Edits to a minibinder against an Eggerthellaceae dinitrogenase iron-molybdenum cofactor biosynthesis protein

The surface that the binder covers runs from a strand, through a proline-rich loop, into a helix, with an arginine-bearing loop alongside. It is largely nonpolar and belongs to the dinitrogenase iron-molybdenum cofactor biosynthesis protein from Eggerthellaceae. All structures and binding outcomes described here are computed, not measured.

Target sequence: MRIAVASDDLNVSTNVGRCTSYMCYTVDRGVITQCQNFPNPCLPPVSTAALLHNLGVDLLLSYSLDESVRRVLQEGGVEVVTGVTGTARGAVESYLAHWLLDGEALESEGEAPEELG

Starting design, an 84-residue minibinder: NLFRKKAEKMIKIHEKALKRVEKEIEEEGLEVEGSPLDRRKLQLIRALAFVRWALKNEDEEAFYILMEALILAAEEYEEERLNQ

Folding the sequences together gives this model.
């Protein structure tokens, strides 16, 4: 999977739409195997979704994001997690740590009710 | 090298567009954060940065991905303009 972070100077950007770059982390079995830093071309939402999706991004970590933009990204195949702070790499590592703990519980698979995903 | 030729042409087109936008901003005497001209200026600067990055790193795939996204962006901008 590949996780992008909306970033300024290796940190999660608080200026989401005008962040300087997307720091893209390739993750294999919970381990970061590659990092690529792509400049943010500051495109409108549909175009941003296409860019991130075609760069292979599955998930965007961001400080914030308008709900309408989140929906556009989601429809374009890019999931979003907001409320993210700190360094870009630290944010990814924190996400992976949380996912691994919950993933182990979820992979043992109790029937979950259908909910907004 | 077709990729390099296309990237260099793209840079020249965006540099020319950026100079035009900067001139419009100076002529109007207004540079307001978040204005349409400010957004266009930022988008040109950032698209240039991405193209130059792709050329420097010889990342042909990323360049063509950006090209496709810019085509979609042009459609999105036109839709925004029509909805004003």
């Amino acid at each position: 999977m590949r996780i992008a972070v909306a970033s300024d100077d290796l940190n999660v950007s608080t200026n989401v739409g005008r962040c300087t770059s997307y720091m893209c982390y390739t993750v294999d079995r919970g381990v970061i195997t590659q990092c690529q830093n792509f400049p943010n071309p500051c495109l409108p939402p549909v175009s941003t979704a296409a860019l991130l999706h075609n760069l292979g991004v599955d998930l965007l970590l961001s400080y914030s994001l308008d709900e309408s933009v989140r929906r556009v990204l989601q429809e374009g195949g890019v999931e979003v997690v907001t409320g993210v702070t700190g360094t870009a790499r630290g944010a990814v590592e924190s996400y992976l740590a949380h996912w691994l703990l919950d993933g182990e519980a979820l992979e043992s698979e109790g029937e979950a009710p259908e909910e907004l995903g | 090298n077709l990729f390099r030729k296309k990237a260099e042409k793209m840079i020249k087109i965006h540099e020319k567009a950026l100079k035009r936008v900067e001139k419009e901003i100076e002529e109007e005497g207004l540079e307001v954060e978040g204005s349409p001209l400010d957004r266009r200026k930022l988008q040109l600067i950032r698209a240039l940065a991405f193209v130059r990055w792709a050329l420097k790193n010889e990342d042909e795939e990323a360049f063509y991905i950006l090209m496709e996204a810019l085509i979609l962006a042009a459609e999105e901008y036109e839709e925004e303009r029509l909805n004003q």

In the starting model, binder helix 2 lies across the target's Arg18 and the stretch from Asn37 to Cys42. Binder helix 3 covers target Pro41, Pro44 and the helix running from Pro45 to Leu55. Each variant is made from the running best, which is initially the starting design.

1. Our calculations indicate that Q43F disfavors complex formation with the target. Binder Gln43, in helix 2, only grazes Pro41 and Cys42 of the target loop, whereas the phenylalanine rests against target Leu43. Such a nonpolar pairing would ordinarily seem useful, so the contacts do not explain the decline. The starting design remains the running best.

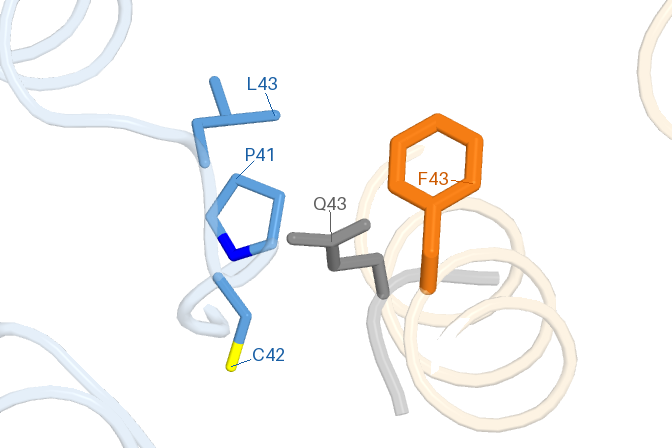
Q43F beside target Pro41, Cys42 and Leu43, with the old side chain in gray, the new one in orange and target residues in blue. In every panel, a dashed line is a polar contact in that particular model; a bond that most other predictions lack is treated as absent in the text.

2. Predicted engagement of the target by the Q43W variant wanes sharply. The binder's glutamine brushes target Pro41 and Cys42, and the tryptophan, despite its size, makes only glancing contact with target Pro41 and Leu43. A bulky, rigid ring may fit beside this loop less readily than a flexible polar chain. The edit is dropped.

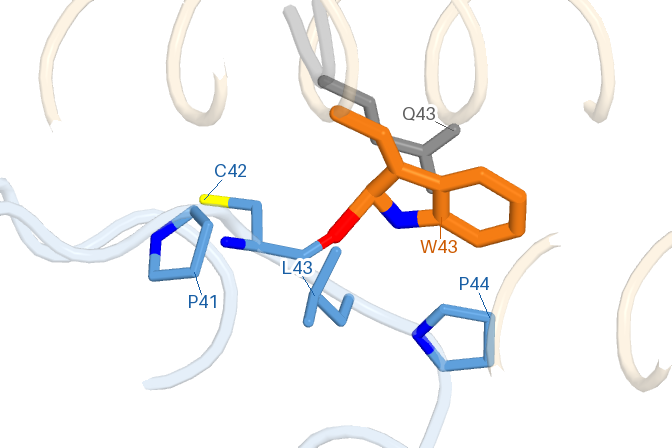
Q43W with target Pro41, Cys42, Leu43 and Pro44.

3. It seems from the modelling that the F50G variant binds the target far less strongly than the running best. Binder Phe50, in helix 2, sits against target Phe38, Pro39, Pro41 and Leu51, a nonpolar patch where strand, loop and helix meet. With glycine, the binder cannot be placed reliably on the target, so no new contacts can be described. The likely cause is that nothing fills the patch, although glycine may also loosen the helix. Phe50 is retained.

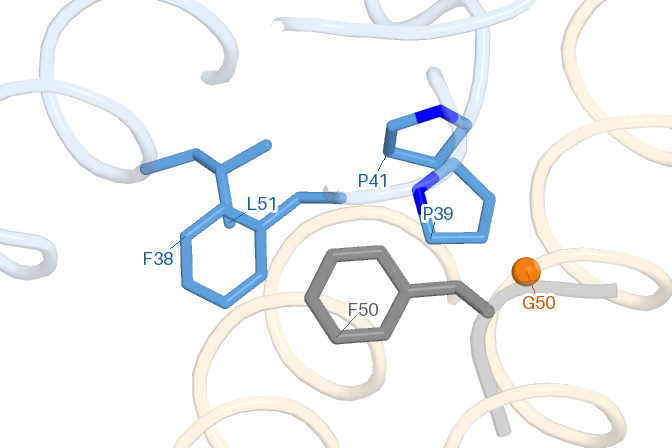
F50G, with the variant laid onto the earlier design's pose, near target Phe38, Pro39, Pro41 and Leu51.

4. Set against the running best, A69G is predicted to be worse. The methyl group of binder Ala69, in helix 3, meets target Leu51, while glycine only skims target Leu43, Pro44 and Ser47. Neighboring contacts also shift. Binder Glu61 and Leu66 reach target Asn54 and Leu43, respectively, and binder Ile65 trades target Leu55 for Ala50. Target Ser47 loses its contact with binder Leu72 and its hydrogen bond with the backbone of binder Ala73. The methyl group probably helps seat one helix against the other, and Ala69 stays.

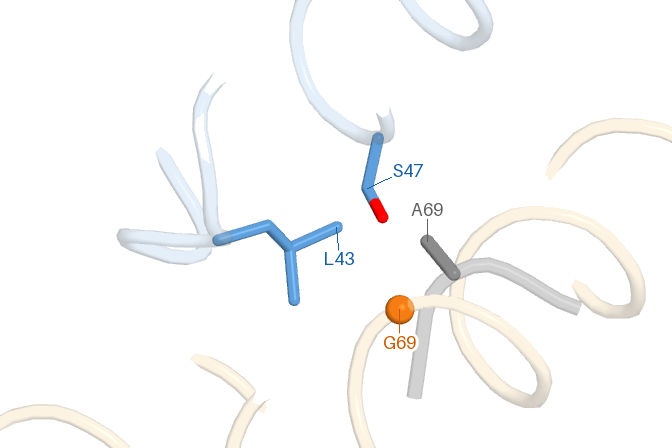
A69G, with the old binder laid onto the new pose, near target Leu43 and Ser47.

5. Predicted binding to the target under F50M is greatly impaired. Methionine keeps the phenylalanine's contacts with target Phe38, Pro39 and Pro41 and adds Asn40, but it no longer reaches Leu51. Elsewhere, binder Gln43 meets target Pro44, and binder Glu68 forms a hydrogen bond to target Asn54. However, the salt bridge from binder Asp38 to target Arg18 disappears, as do the contacts of binder Ile65 with target Leu51 and binder Tyr77 with target Pro44. Nonpolar character alone appears insufficient here, perhaps because the broad aromatic ring sets how the binder sits. The edit is not kept.

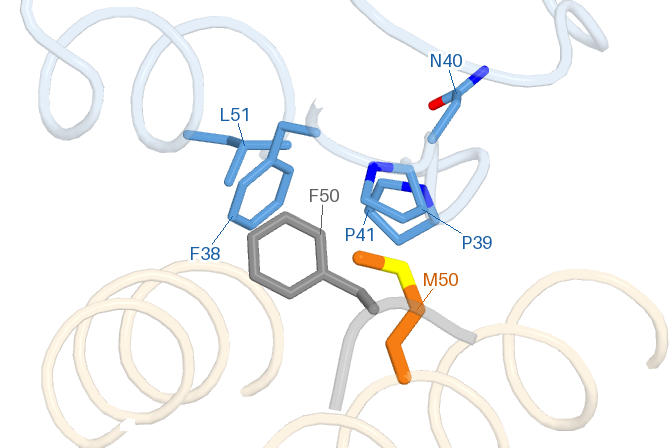
F50M with target Phe38, Pro39, Asn40, Pro41 and Leu51.

6. Our calculations indicate that A47T favors complex formation with the target. Binder position 47 lies in helix 2, and alanine and threonine alike make only marginal contact with target Pro41. Threonine adds a methyl and a hydroxyl group, but no new interaction accounts for the gain. The A47T variant becomes the running best.

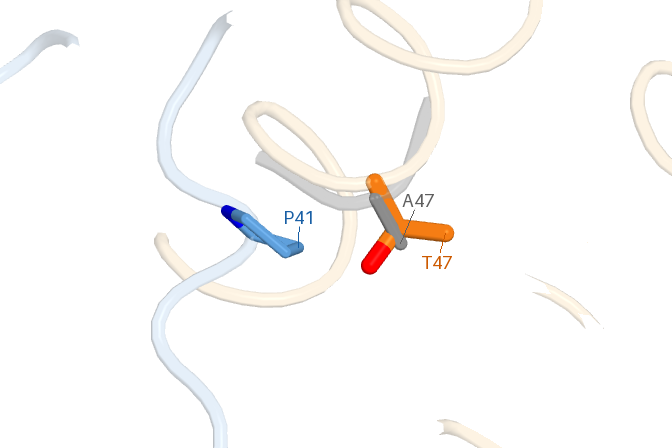
A47T beside target Pro41.

7. Modelled engagement of the target by the R46W variant falls steeply. Binder Arg46, in helix 2, forms hydrogen bonds to the backbone of target Arg18 and Cys19 and lies against target Thr20, Pro41 and Cys42. Tryptophan keeps that packing and adds target Asn40, but the hydrogen bonds go, and binder Leu42 parts from target Cys42. The rigid indole may wedge helix 2 away from the loop. This variant cannot separate the cost of added bulk from any cost of the lost bonds, and it is set aside.

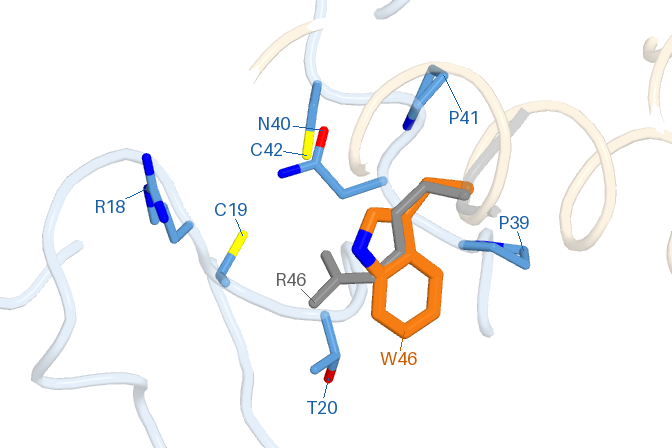
R46W with target Arg18, Cys19, Thr20, Pro39, Asn40, Pro41 and Cys42.

8. The K6E variant seems, by prediction, to bind the target more strongly than the running best. Binder position 6 is in helix 1, and neither lysine nor glutamate holds a lasting contact with the target. The only interface change is the loss of the hydrogen bond between the backbone of binder Ala73 and target Ser47, which does not explain a gain. The charge reversal might act through the binder's own fold or its overall electrostatics. K6E is carried forward with A47T.

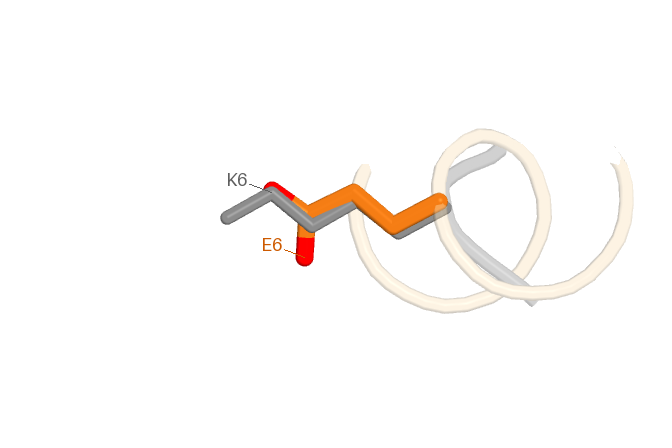
K6E, with no target residue close enough to be drawn.

9. Compared with the running best, which now carries K6E/A47T, Q43F is predicted to be far worse. In this background, binder Gln43 already lies against target Leu43. Phenylalanine does the same, and binder Ala49 gains a contact with target Pro39. The contacts again leave the decline unexplained, but its recurrence suggests that aromatic rings suit this position poorly. Gln43 stays.

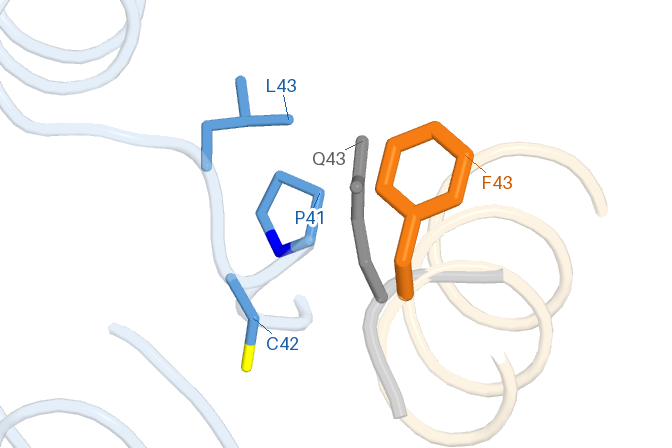
Q43F with target Pro41, Cys42 and Leu43.

10. Computed binding to the target under E75K is essentially preserved. Binder position 75 is in helix 3, and neither glutamate nor lysine engages the target consistently. The side chain probably faces solvent, where either charge is acceptable. With no clear gain, the edit is not carried forward.

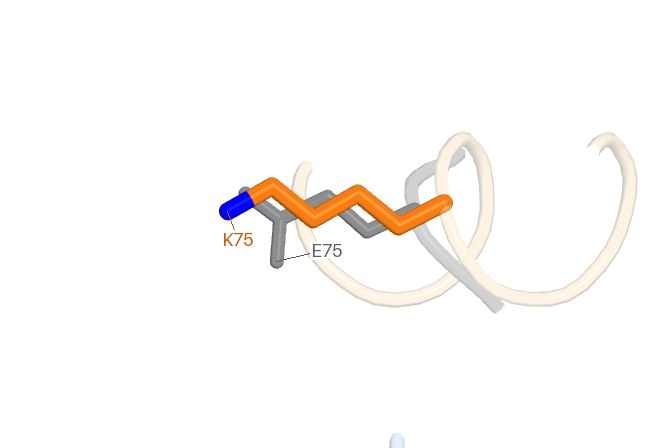
E75K, with no target residue near enough to be shown.

11. Our calculations indicate that R39A disfavors complex formation with the target. Binder Arg39, in helix 2, makes faint contact with target Arg18, and alanine has no persistent partner on the target. Losing a light touch between like charges does not readily explain the result. The arginine may instead support the binder's local structure, and it is retained.

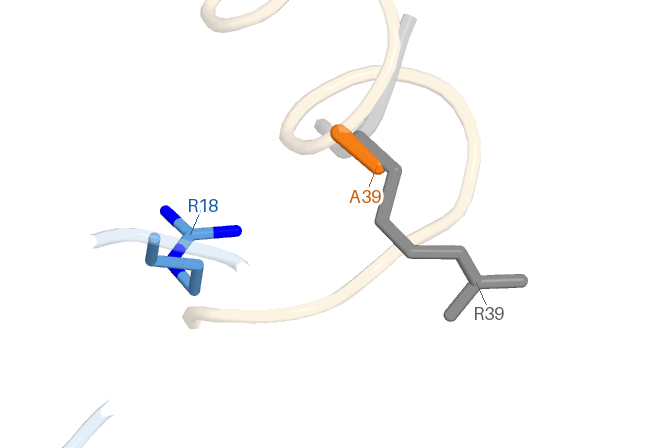
R39A beside target Arg18.

12. Predicted engagement of the target by the A69D variant weakens severely. Binder Ala69 rests on target Leu51, whereas the aspartate variant yields no dependable bound arrangement. A larger, charged group would presumably have to shed water to enter this tight nonpolar space. Together with A69G, this suggests that the position needs a side chain that is small and nonpolar. The running best is unchanged.

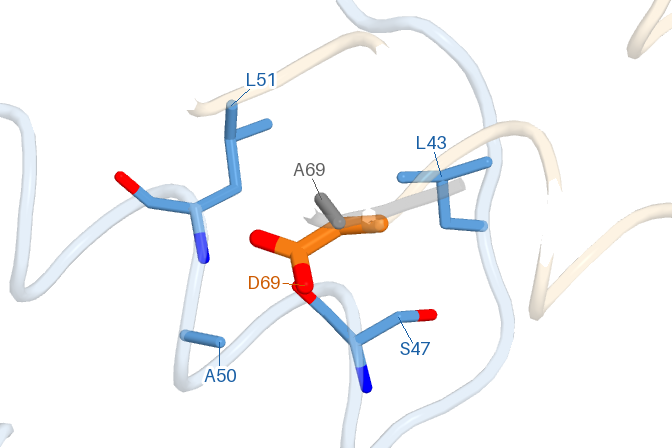
A69D, with the variant laid onto the earlier design's pose, near target Leu43, Ser47, Ala50 and Leu51.

13. It seems from the calculations that the E76K variant binds the target far less strongly than the running best. Binder Glu76, in helix 3, lies against target Pro44 and Val46 and forms hydrogen bonds to the backbone of Val46 and Ser47 and to the Ser47 side chain. This is the first turn of the target helix, where free backbone NH groups generally welcome a negative charge. Lysine cannot accept such bonds and keeps no stable contact. The backbones of binder Ala69 and Ala73 gain hydrogen bonds with target Ser47, and binder Ala49 meets target Pro39, but binder Leu72 and Tyr77 leave target Ser47 and Pro44, respectively. Loss of the helix cap is the likely main cost, and Glu76 is kept.

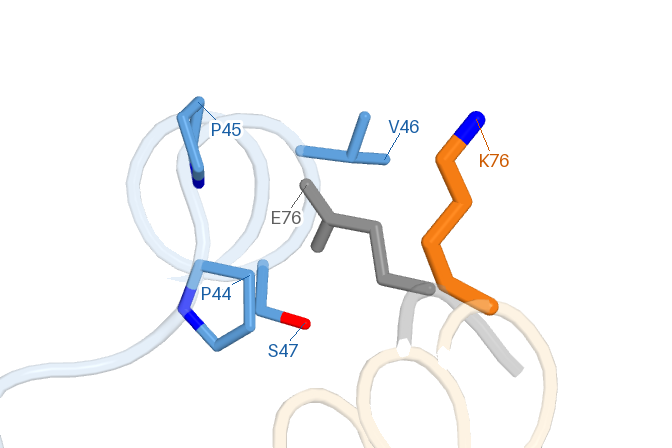
E76K with target Pro44, Pro45, Val46 and Ser47.

14. Relative to the running best, R46G is predicted to be better. The binder gives up the arginine's hydrogen bonds to the backbone of target Arg18 and Cys19, along with its packing against target Thr20, Pro41 and Cys42. Glycine merely grazes target Pro39, Asn40 and Pro41. Farther along helix 2, however, binder Ala49, Phe50 and Trp53 gain contacts with target Pro39, Leu55 and Gln36, respectively. Removing the side chain may let the helix settle more snugly, which would also fit the poor result with tryptophan. R46G joins K6E/A47T in the running best.

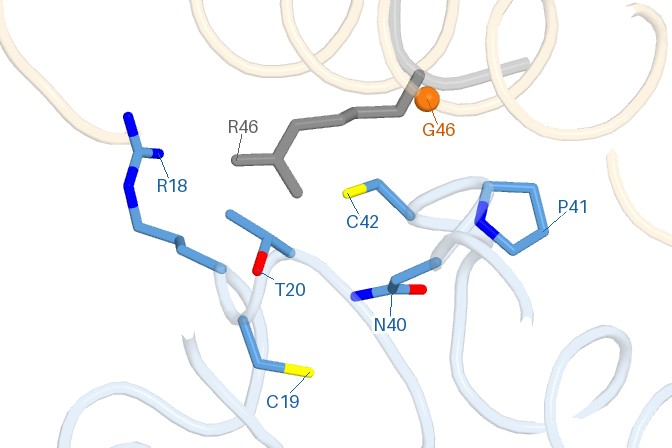
R46G with target Arg18, Cys19, Thr20, Asn40, Pro41 and Cys42.

15. Binding to the target under E76H is expected to be impaired. Binder Glu76 now touches target Pro44, Pro45 and Val46 while keeping its hydrogen bonds to Val46 and Ser47. Histidine retains only the Pro44 contact, although binder Ala69 gains one with target Ser47. A mostly neutral ring appears to be a poor substitute for a carboxylate at the start of the target helix, though perhaps less disruptive than a positive charge. The edit is dropped.

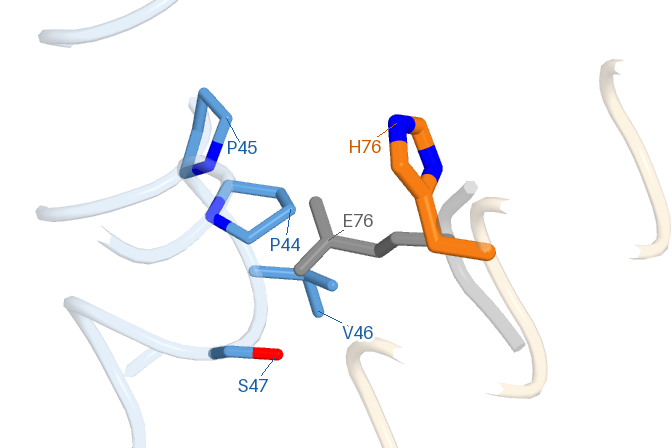
E76H with target Pro44, Pro45, Val46 and Ser47.

16. Our calculations indicate that F50I strongly disfavors complex formation with the target. Binder Phe50 spans target Phe38, Pro39, Pro41, Leu51 and Leu55, whereas isoleucine reaches only Pro41. Binder Trp53 also loses its hydrogen bond to the backbone of target Asn37 and its contact with target Pro39, and binder Gln43 leaves target Leu43. The shorter, branched chain probably cannot cover the patch or hold its neighbors in place. Phe50 is retained.

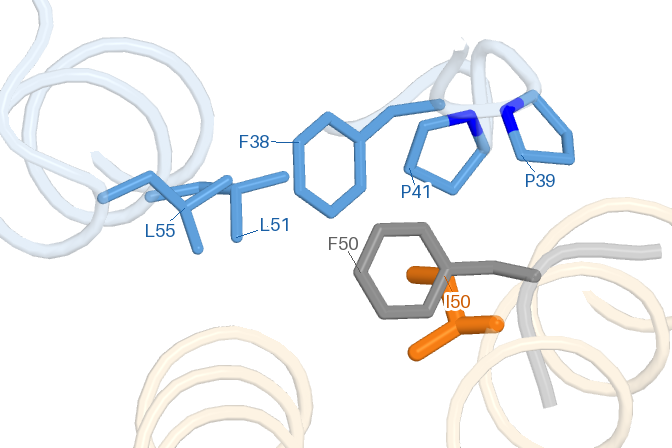
F50I with target Phe38, Pro39, Pro41, Leu51 and Leu55.

The best design overall carries K6E/R46G/A47T. It is predicted to bind far better than the starting design, and its interface is modelled with confidence.

Final design: NLFRKEAEKMIKIHEKALKRVEKEIEEEGLEVEGSPLDRRKLQLIGTLAFVRWALKNEDEEAFYILMEALILAAEEYEEERLNQ

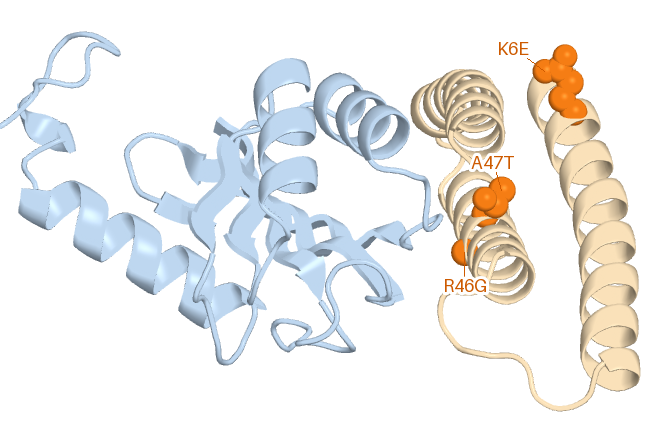
The whole final complex, with the target in pale blue, the binder in pale orange and the side chains that differ from the start as orange spheres.

The predictions favor a binder that covers this target's nonpolar patch and caps its helix. At binder position 50, they favor phenylalanine, spanning the target from Phe38 and Pro39 across to Leu51 and Leu55, over glycine, methionine or isoleucine. At binder position 76, they favor glutamate, bonded to target Val46 and Ser47, over lysine or histidine. At binder position 69, alanine suits target Leu51 better than glycine or aspartate does. Binder Asp38, Leu42, Ala49, Trp53, Ile65, Leu66, Leu72, Ala73 and Tyr77 also form the modelled interface, but no variant tests their preferences.

Beside the target's loops, the predictions favor glycine at binder position 46 and glutamine at 43, and they disfavor the aromatic side chains tried at both. They also favor binder Glu6, Arg39 and Thr47, for reasons the contacts do not reveal, and accept either charge at binder position 75. On this evidence, the changes to avoid are replacing the ring on the nonpolar patch, removing the acidic cap, burying a charge between the helices and adding aromatic bulk at binder positions 43 and 46.